Designing a minibinder against the L7/L12 C-terminal domain

The chemical problem at this site is how to cover hydrocarbon that lies among charges. The target, a ribosomal protein L7/L12 C-terminal domain-containing protein from Rhodanobacteraceae, presents helices where isoleucine and leucine sit between lysines and arginines. A binder has to exclude water from the greasy side chains without leaving the charged ones buried and unpaired. Structures and outcomes here are all computed, so every effect on binding is a prediction.

Target sequence: MMDLTTYPWAWPVLAFAAGFLLARMIYRRTDTHAAPRRDISDSEIDAALRSRQTIEAIKLYRQRTGCDLKEAKTAIQARAARLDITP

Starting binder, 92 residues: SVLHYPLSPRTKMIVHIHAAPILVKNGVSPNSIFAFLDLVDDPNATLDNVILLMETIRLEAPKDKQKEVKKEFKKVIKILKKEVKAEIKANQ

A model of the two together, with the target as the first chain:
């Protein structure tokens, strides 16, 4: 039984999000290995960490360096520790 | 193994459909949700990558919502493991 059907305020939002995400998956699969973007600065990554947006920091680091996801998570975790940022 | 098997488009869709509503409901910022889904869409993403991302984004939820997200994500992870196991068996 889907609990989402009992929250009518959430149904239109979820239906839109699901449709948008499916379209993204279908049309964006061929552009998933873009070249690293070296213009992403350390201050941008640090700003994301200070705003408690750890996922954004991981994405930015991965985009800049081209490293795999585990490497990016480890690097961001170490960077947050050096900056004395805790969840 | 199940954790290191590359995710199919079908399995990635299951992550999108189940995880995004949980994150919206529990107050995670849209920017973080989109970043999470973009990382899931990586062509080399594996189940252990998705689990790592789910734990990471759970901590971005408001403190009083983090346990609820953990509980809901545990259910999603069970679904994902089942789907990946079925895909491995189908490809043998």
């Amino acid at each position: 039984m889907m609990d989402l059907t009992t929250y009518p305020w959430a149904w239109p939002v979820l239906a839109f999000a699901a449709g948008f995400l499916l379209a993204r998956m279908i049309y964006r699969r061929t552009d998933t290995h873009a070249a690293p973007r070296r213009d992403i600065s350390d201050s941008e990554i640090d700003a994301a960490l200070r705003s408690r947006q750890t996922i954004e920091a991981i994405k930015l680091y991965r985009q800049r360096t081209g490293c795999d996801l585990k490497e990016a998570k480890t690097a961001i975790q170490a960077r947050a520790a050096r900056l004395d940022i805790t969840p | 193994s199940v954790l290191h098997y590359p995710l199919s488009p079908r399995t990635k869709m299951i992550v999108h459909i189940h995880a995004a509503p949980i994150l919206v409901k529990n107050g995670v910022s849209p920017n973080s949700i989109f970043a999470f889904l973009d990382l899931v869409d990586d062509p080399n993403a594996t189940l252990d990558n998705v689990i790592l991302l789910m734990e990471t984004i759970r901590l971005e939820a408001p403190k009083d919502k983090q346990k609820e997200v953990k509980k809901e994500f545990k259910k999603v992870i069970k679904i994902l493991k089942k789907e990946v196991k079925a895909e491995i068996k189908a490809n043998q």

At the outset, the binder's helices 2 and 3 pack around the target's Ile55 and Leu69, with aspartates pairing with basic residues nearby. Changes are always to the binder, and each mutant is made from and compared with the parent, the best design so far.

1. If the binder acquires Asp42→Gly, the complex is predicted to be about as stable as before. This loop aspartate forms a salt bridge with the target's Arg62, which glycine only grazes, and the binder shifts its pose. The bridge seems dispensable, perhaps because water competes well for such charges. The parent stays.

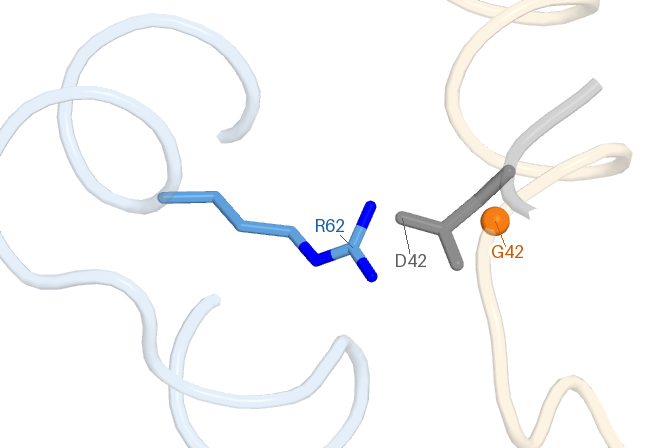
Asp42→Gly beside the target's Arg62, with the old side chain gray, the new one orange and target residues blue. Dashes in these pictures mark polar contacts in a single prediction; the text follows the consensus of the predictions, so the two can differ.

2. Ala35→Tyr with Asp41→His is a predicted loss for binding. Both are in helix 2, where Ala35 rests against the target's Ile55 and Asp41 just brushes its Arg24. The mutant cannot be placed reliably on the target. A tyrosine ring may be too large for the alanine's space, but either change could be responsible, and neither is kept.

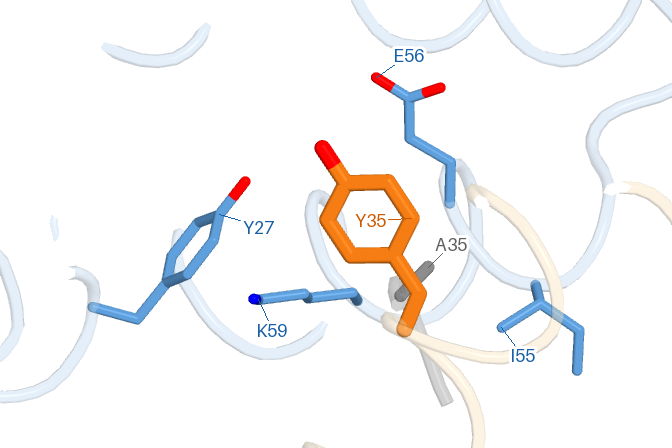
Ala35→Tyr with the target's Tyr27, Ile55, Glu56 and Lys59.

3. Following Asn31→Tyr and Ile57→Val, the modelled complex is about equally stable. Asn31 in helix 2 hardly reaches the target's Gln53 and Glu56, while Ile57 in helix 3 packs against its Ile55. Valine offers one carbon less for that packing, but the mutant's pose is too uncertain to show how either replacement sits. The parent is retained.

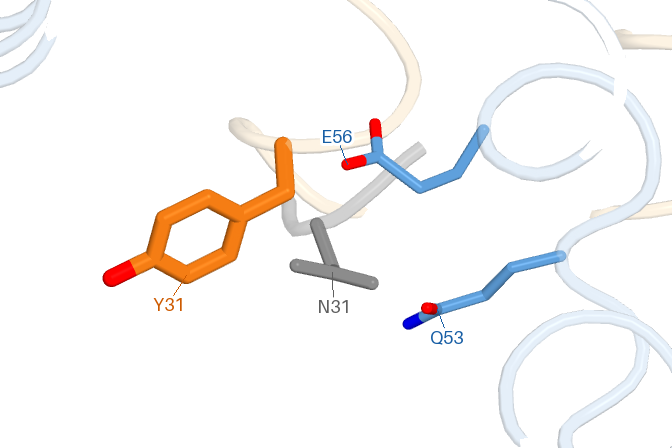
Asn31→Tyr near the target's Gln53 and Glu56.

4. For Asp38→Ile with Glu60→Leu, the prediction is weaker binding than the parent's. Asp38 in helix 2 bridges the target's Arg24 and Lys59. Glu60 in helix 3 lies against the target's Arg52, Gln53 and Ile55 and hydrogen-bonds to the backbone of Thr54 and Ile55. No dependable pose emerges, but hydrocarbon side chains can supply neither set of polar interactions. That is a plausible cost, though it cannot be divided between the two, and both are dropped.

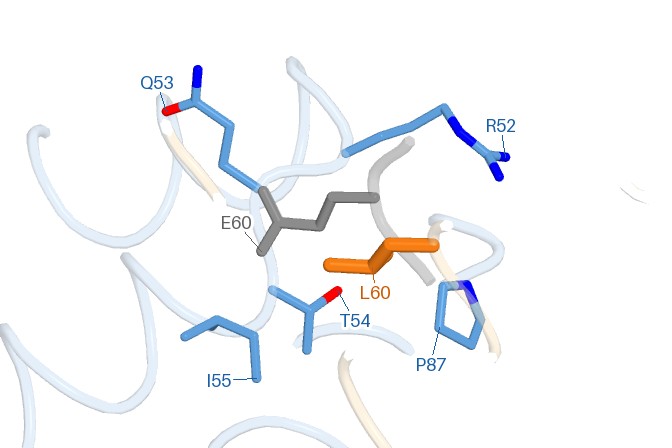
Glu60→Leu with the target's Arg52, Gln53, Thr54, Ile55 and Pro87.

5. Binding after Met13→Val and Asp38→Tyr is predicted to be stronger. Met13 in helix 1 has no consistent contact, whereas valine packs against the target's Leu21. Tyr38 gives up both salt bridges, but lies against the target's Lys59 and Gln63 and hydrogen-bonds to the latter. An aromatic ring suits the long aliphatic stem of a lysine. The pose also moves, letting the binder's Asn31 hydrogen-bond to the target's Gln53 and Glu56, and its Phe34 meet the target's Phe16. The credit belongs to the pair, and this mutant becomes the parent.

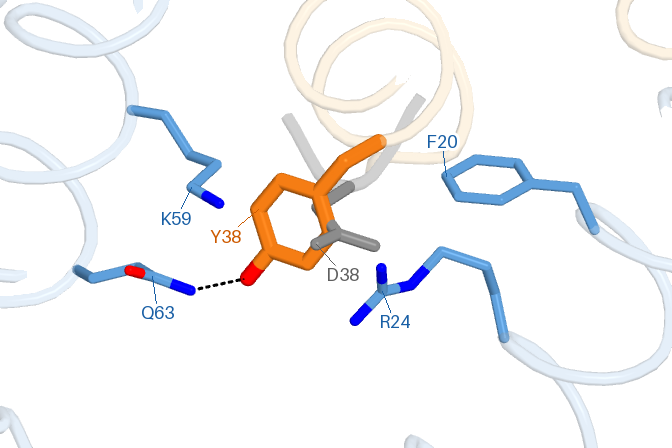
Asp38→Tyr among the target's Phe20, Arg24, Lys59 and Gln63.

6. Note that Pro30→Asp is expected to weaken the complex greatly. Pro30, in helix 2, has no lasting contact with the target, and the mutant has no well-defined pose, so contacts do not explain the loss. Proline's rigid backbone may help set the start of this helix. It stays.

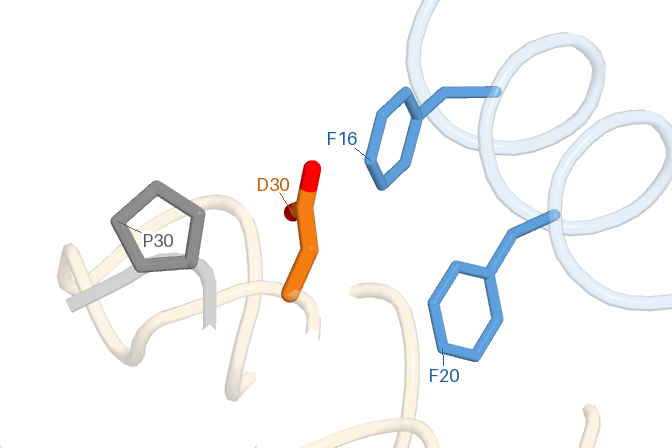
Pro30→Asp with the target's Phe16 and Phe20.

7. With Ala35→Gln and Tyr38→Thr in the binder, the complex is predicted to be far less stable. In the parent, Ala35 fits against the target's Ile55 and Lys59, and Tyr38 contacts its Lys59 and Gln63. The mutant's placement is unreliable. Glutamine may crowd the first spot, and threonine may be too short to cover the second. Both larger replacements for Ala35 have fared poorly, though each came with another change. The parent stands.

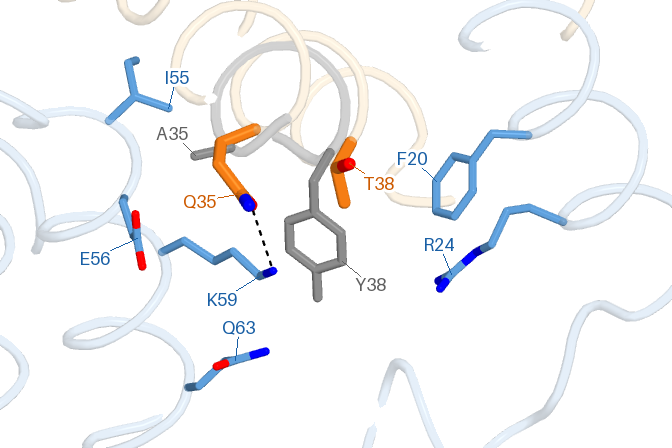
Tyr38→Thr and Ala35→Gln with the target's Phe20, Arg24, Ile55, Glu56, Lys59 and Gln63.

8. Leu37→Val with Asp41→Lys is a large predicted loss for binding. In helix 2, Leu37 makes no regular target contact, while Asp41 now lies against the target's Arg24. Lysine would bring like charges together, and β-branched valine is a poorer helix former than leucine. With two changes and no trustworthy pose, both explanations remain conjecture. Neither change is carried forward.

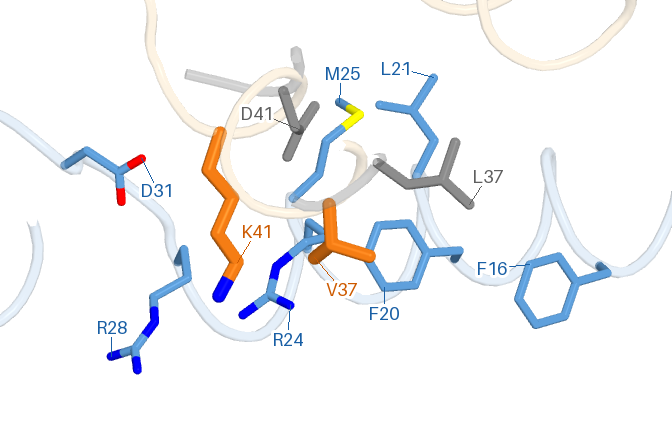
Asp41→Lys and Leu37→Val, laid onto the parent's pose, with the target's Phe16, Phe20, Leu21, Arg24, Met25, Arg28 and Asp31.

9. Following Phe36→Tyr, the computed complex is about as stable as the parent's. Phe36 in helix 2 packs against the target's Ile55, which tyrosine only skims, and the binder's Val13 loses the target's Leu21. The added hydroxyl has little to offer an isoleucine, yet the looser packing carries no evident cost. Phenylalanine remains.

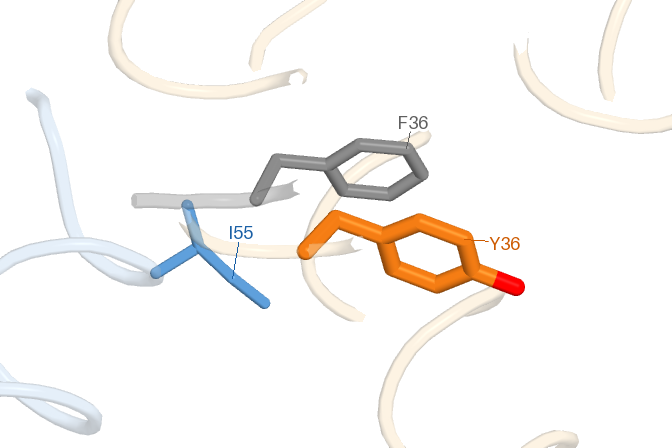
Phe36→Tyr beside the target's Ile55.

10. The call on Asp48→Val is that predicted binding weakens. Asp48 in helix 3 forms a salt bridge with the target's Lys70. Valine has no charge to offer that lysine, which is a likely reason, although the mutant's pose is too doubtful to inspect. The parent is unchanged.

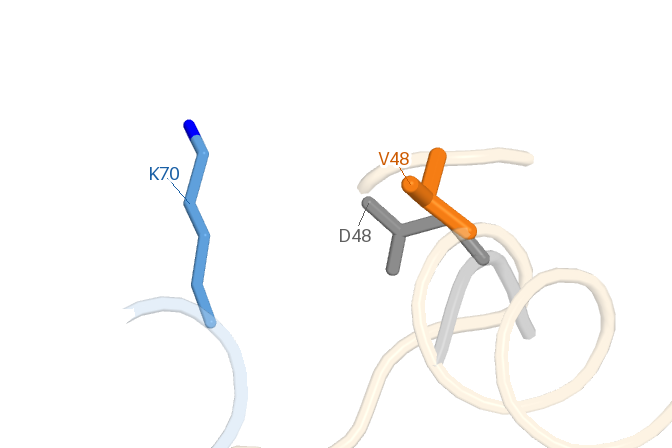
Asp48→Val near the target's Lys70.

11. Binding after Asp48→Trp is expected to be weaker. The bridge to the target's Lys70 goes, and the indole finds no steady partner. The binder's Val13 and Asp41 also lose the target's Leu21 and Arg24, respectively. Since a small and a large hydrophobic residue both do worse, the carboxylate is probably what matters, and Asp48 is kept.

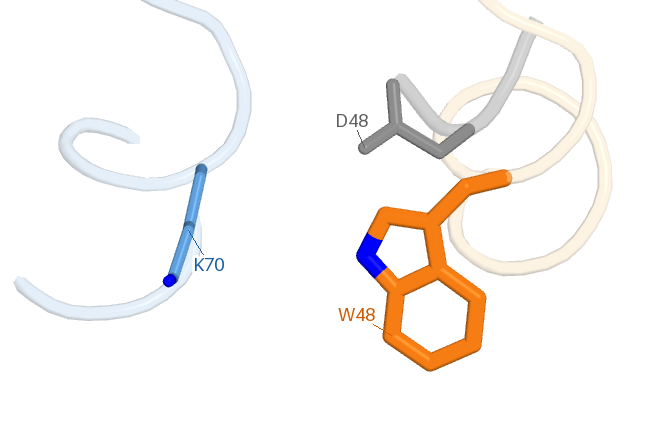
Asp48→Trp near the target's Lys70.

12. Note that Leu39→His is expected to strengthen the complex greatly. Leu39 in helix 2 packs against the target's Ile55, Lys59 and Leu69. Histidine keeps all three, adds Ile58, and hydrogen-bonds to the target's Arg62 and the backbone of Ile55. Imidazole can pack, donate and accept hydrogen bonds, which probably suits a hydrophobic patch lined with polar groups. The pose shifts: the binder's Val13 and His16 leave the target's Leu21, and Tyr38 loses its hydrogen bond to the target's Gln63. Those contacts are apparently expendable, and this mutant is the new parent.

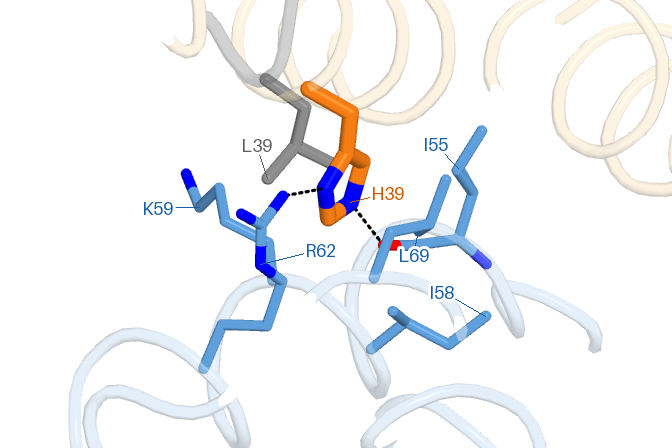
Leu39→His among the target's Ile55, Ile58, Lys59, Arg62 and Leu69.

13. Should the binder acquire Ile14→Leu, the complex is predicted to be about as stable as before. Neither isomer at this helix 1 position holds a contact with the target. Elsewhere the binder's Phe34 picks up the target's Phe20, with no apparent benefit. The change is not adopted.

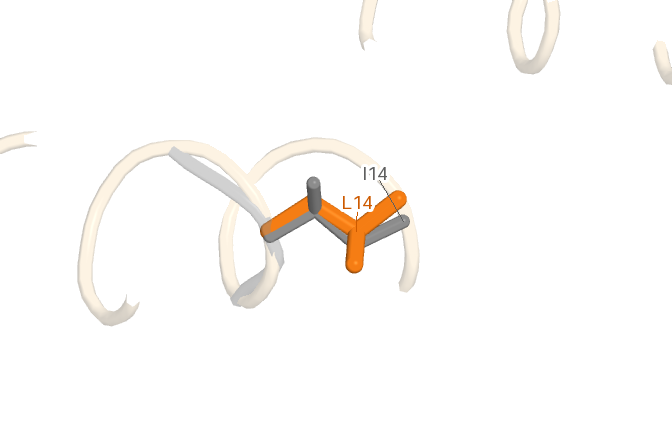
Ile14→Leu, with the old binder laid onto the new pose and no target residue close enough to draw.

14. Ala20→Gly is predicted to be roughly neutral for binding. The methyl of Ala20, in helix 1, touches the target's Phe16, and glycine loses that contact, while the binder's His39 gains packing against the target's Arg62. Either the two offset each other or neither counts for much. The parent stays.

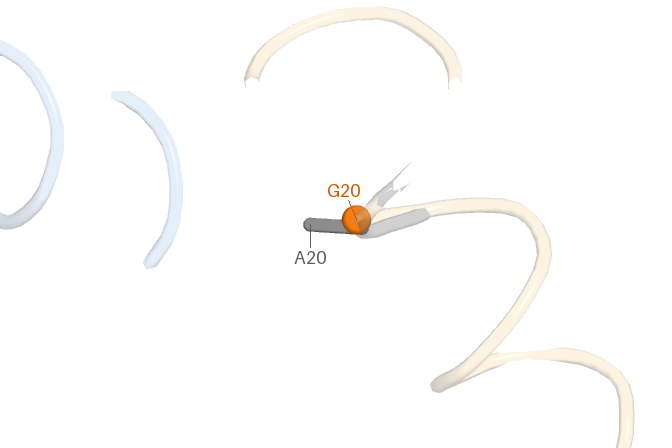
Ala20→Gly, with the old binder laid onto the new pose and no target residue near enough to show.

15. Following Ala20→Arg, the modelled complex is more stable. Arginine also gives up the target's Phe16 and makes no persistent contact of its own, so the contacts do not explain the gain. Glycine loses the same contact without benefit, which hints at something particular to arginine, perhaps its suitability for an exposed helix surface. This mutant becomes the parent.

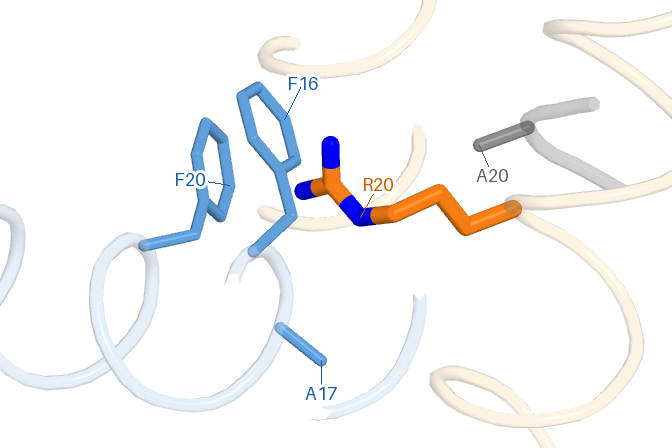
Ala20→Arg with the target's Phe16, Ala17 and Phe20.

16. For Asp41→Ser, predicted binding is essentially unchanged. In this parent, Asp41 of helix 2 has no steady target contact. Serine touches the target's Tyr27, and the binder's Thr56 gains packing against the target's Ile55, but these additions seem too small to matter. The parent is retained.

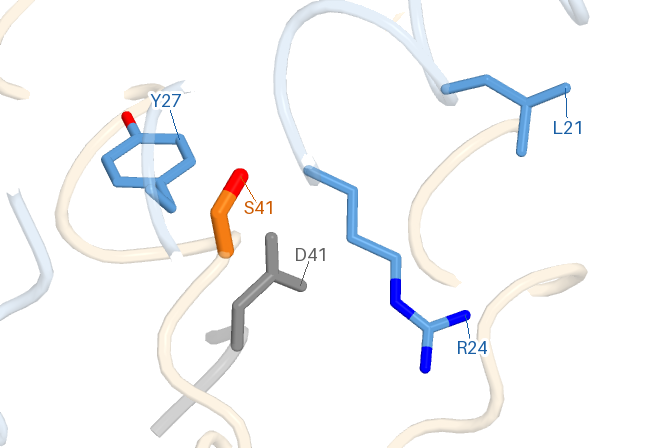
Asp41→Ser with the target's Leu21, Arg24 and Tyr27.

The best design is therefore mutant 15, carrying Met13→Val, Ala20→Arg, Asp38→Tyr and Leu39→His. It is predicted to bind far better than the starting design, and its interface is modelled with confidence.

Final binder: SVLHYPLSPRTKVIVHIHARPILVKNGVSPNSIFAFLYHVDDPNATLDNVILLMETIRLEAPKDKQKEVKKEFKKVIKILKKEVKAEIKANQ

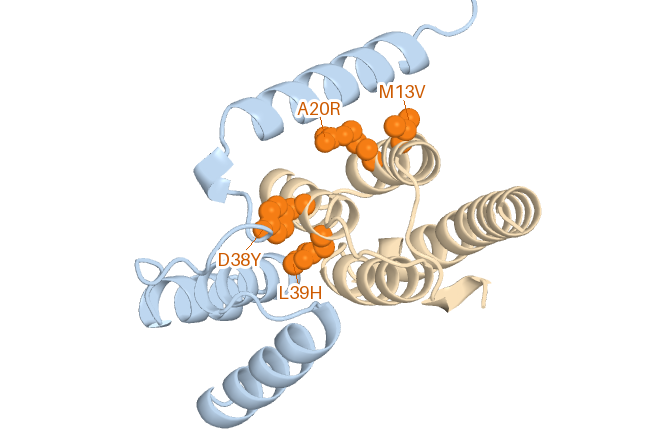
The whole final complex, with the target pale blue, the binder pale orange and side chains that differ from the start as orange spheres.

The predictions favor a hydrophobic center with matched polar groups around it. The binder's Ala35, Phe36, Leu53 and Ile57 cover the target's Ile55, while Asn49, Leu52 and Leu53 cover its Leu69. The clearest preference is at binder position 39, where histidine packs on the same patch and, in the final model, hydrogen-bonds to the target's Arg62 and the backbone of Ile55 and Lys59. Beside it, the predictions favor an aromatic ring at 38, along the target's Lys59, and a small residue at 35, though both inferences rest on paired changes.

Around the edge, the predictions favor an acid at binder position 48 for the target's Lys70, while the bridge from Asp42 to the target's Arg62 appears optional. The binder's Glu60 satisfies the backbone of the target's Thr54 and Ile55, and its Asn31 bonds to the target's Gln53 and Glu56, although neither is tested alone. Pro30 and Arg20 are favored in the binder without any steady contact. The changes to avoid are hydrophobic residues at 48 and aspartate at 30, and, more tentatively, bulk at 35, a positive charge at 41 and loss of the carboxylate at 60.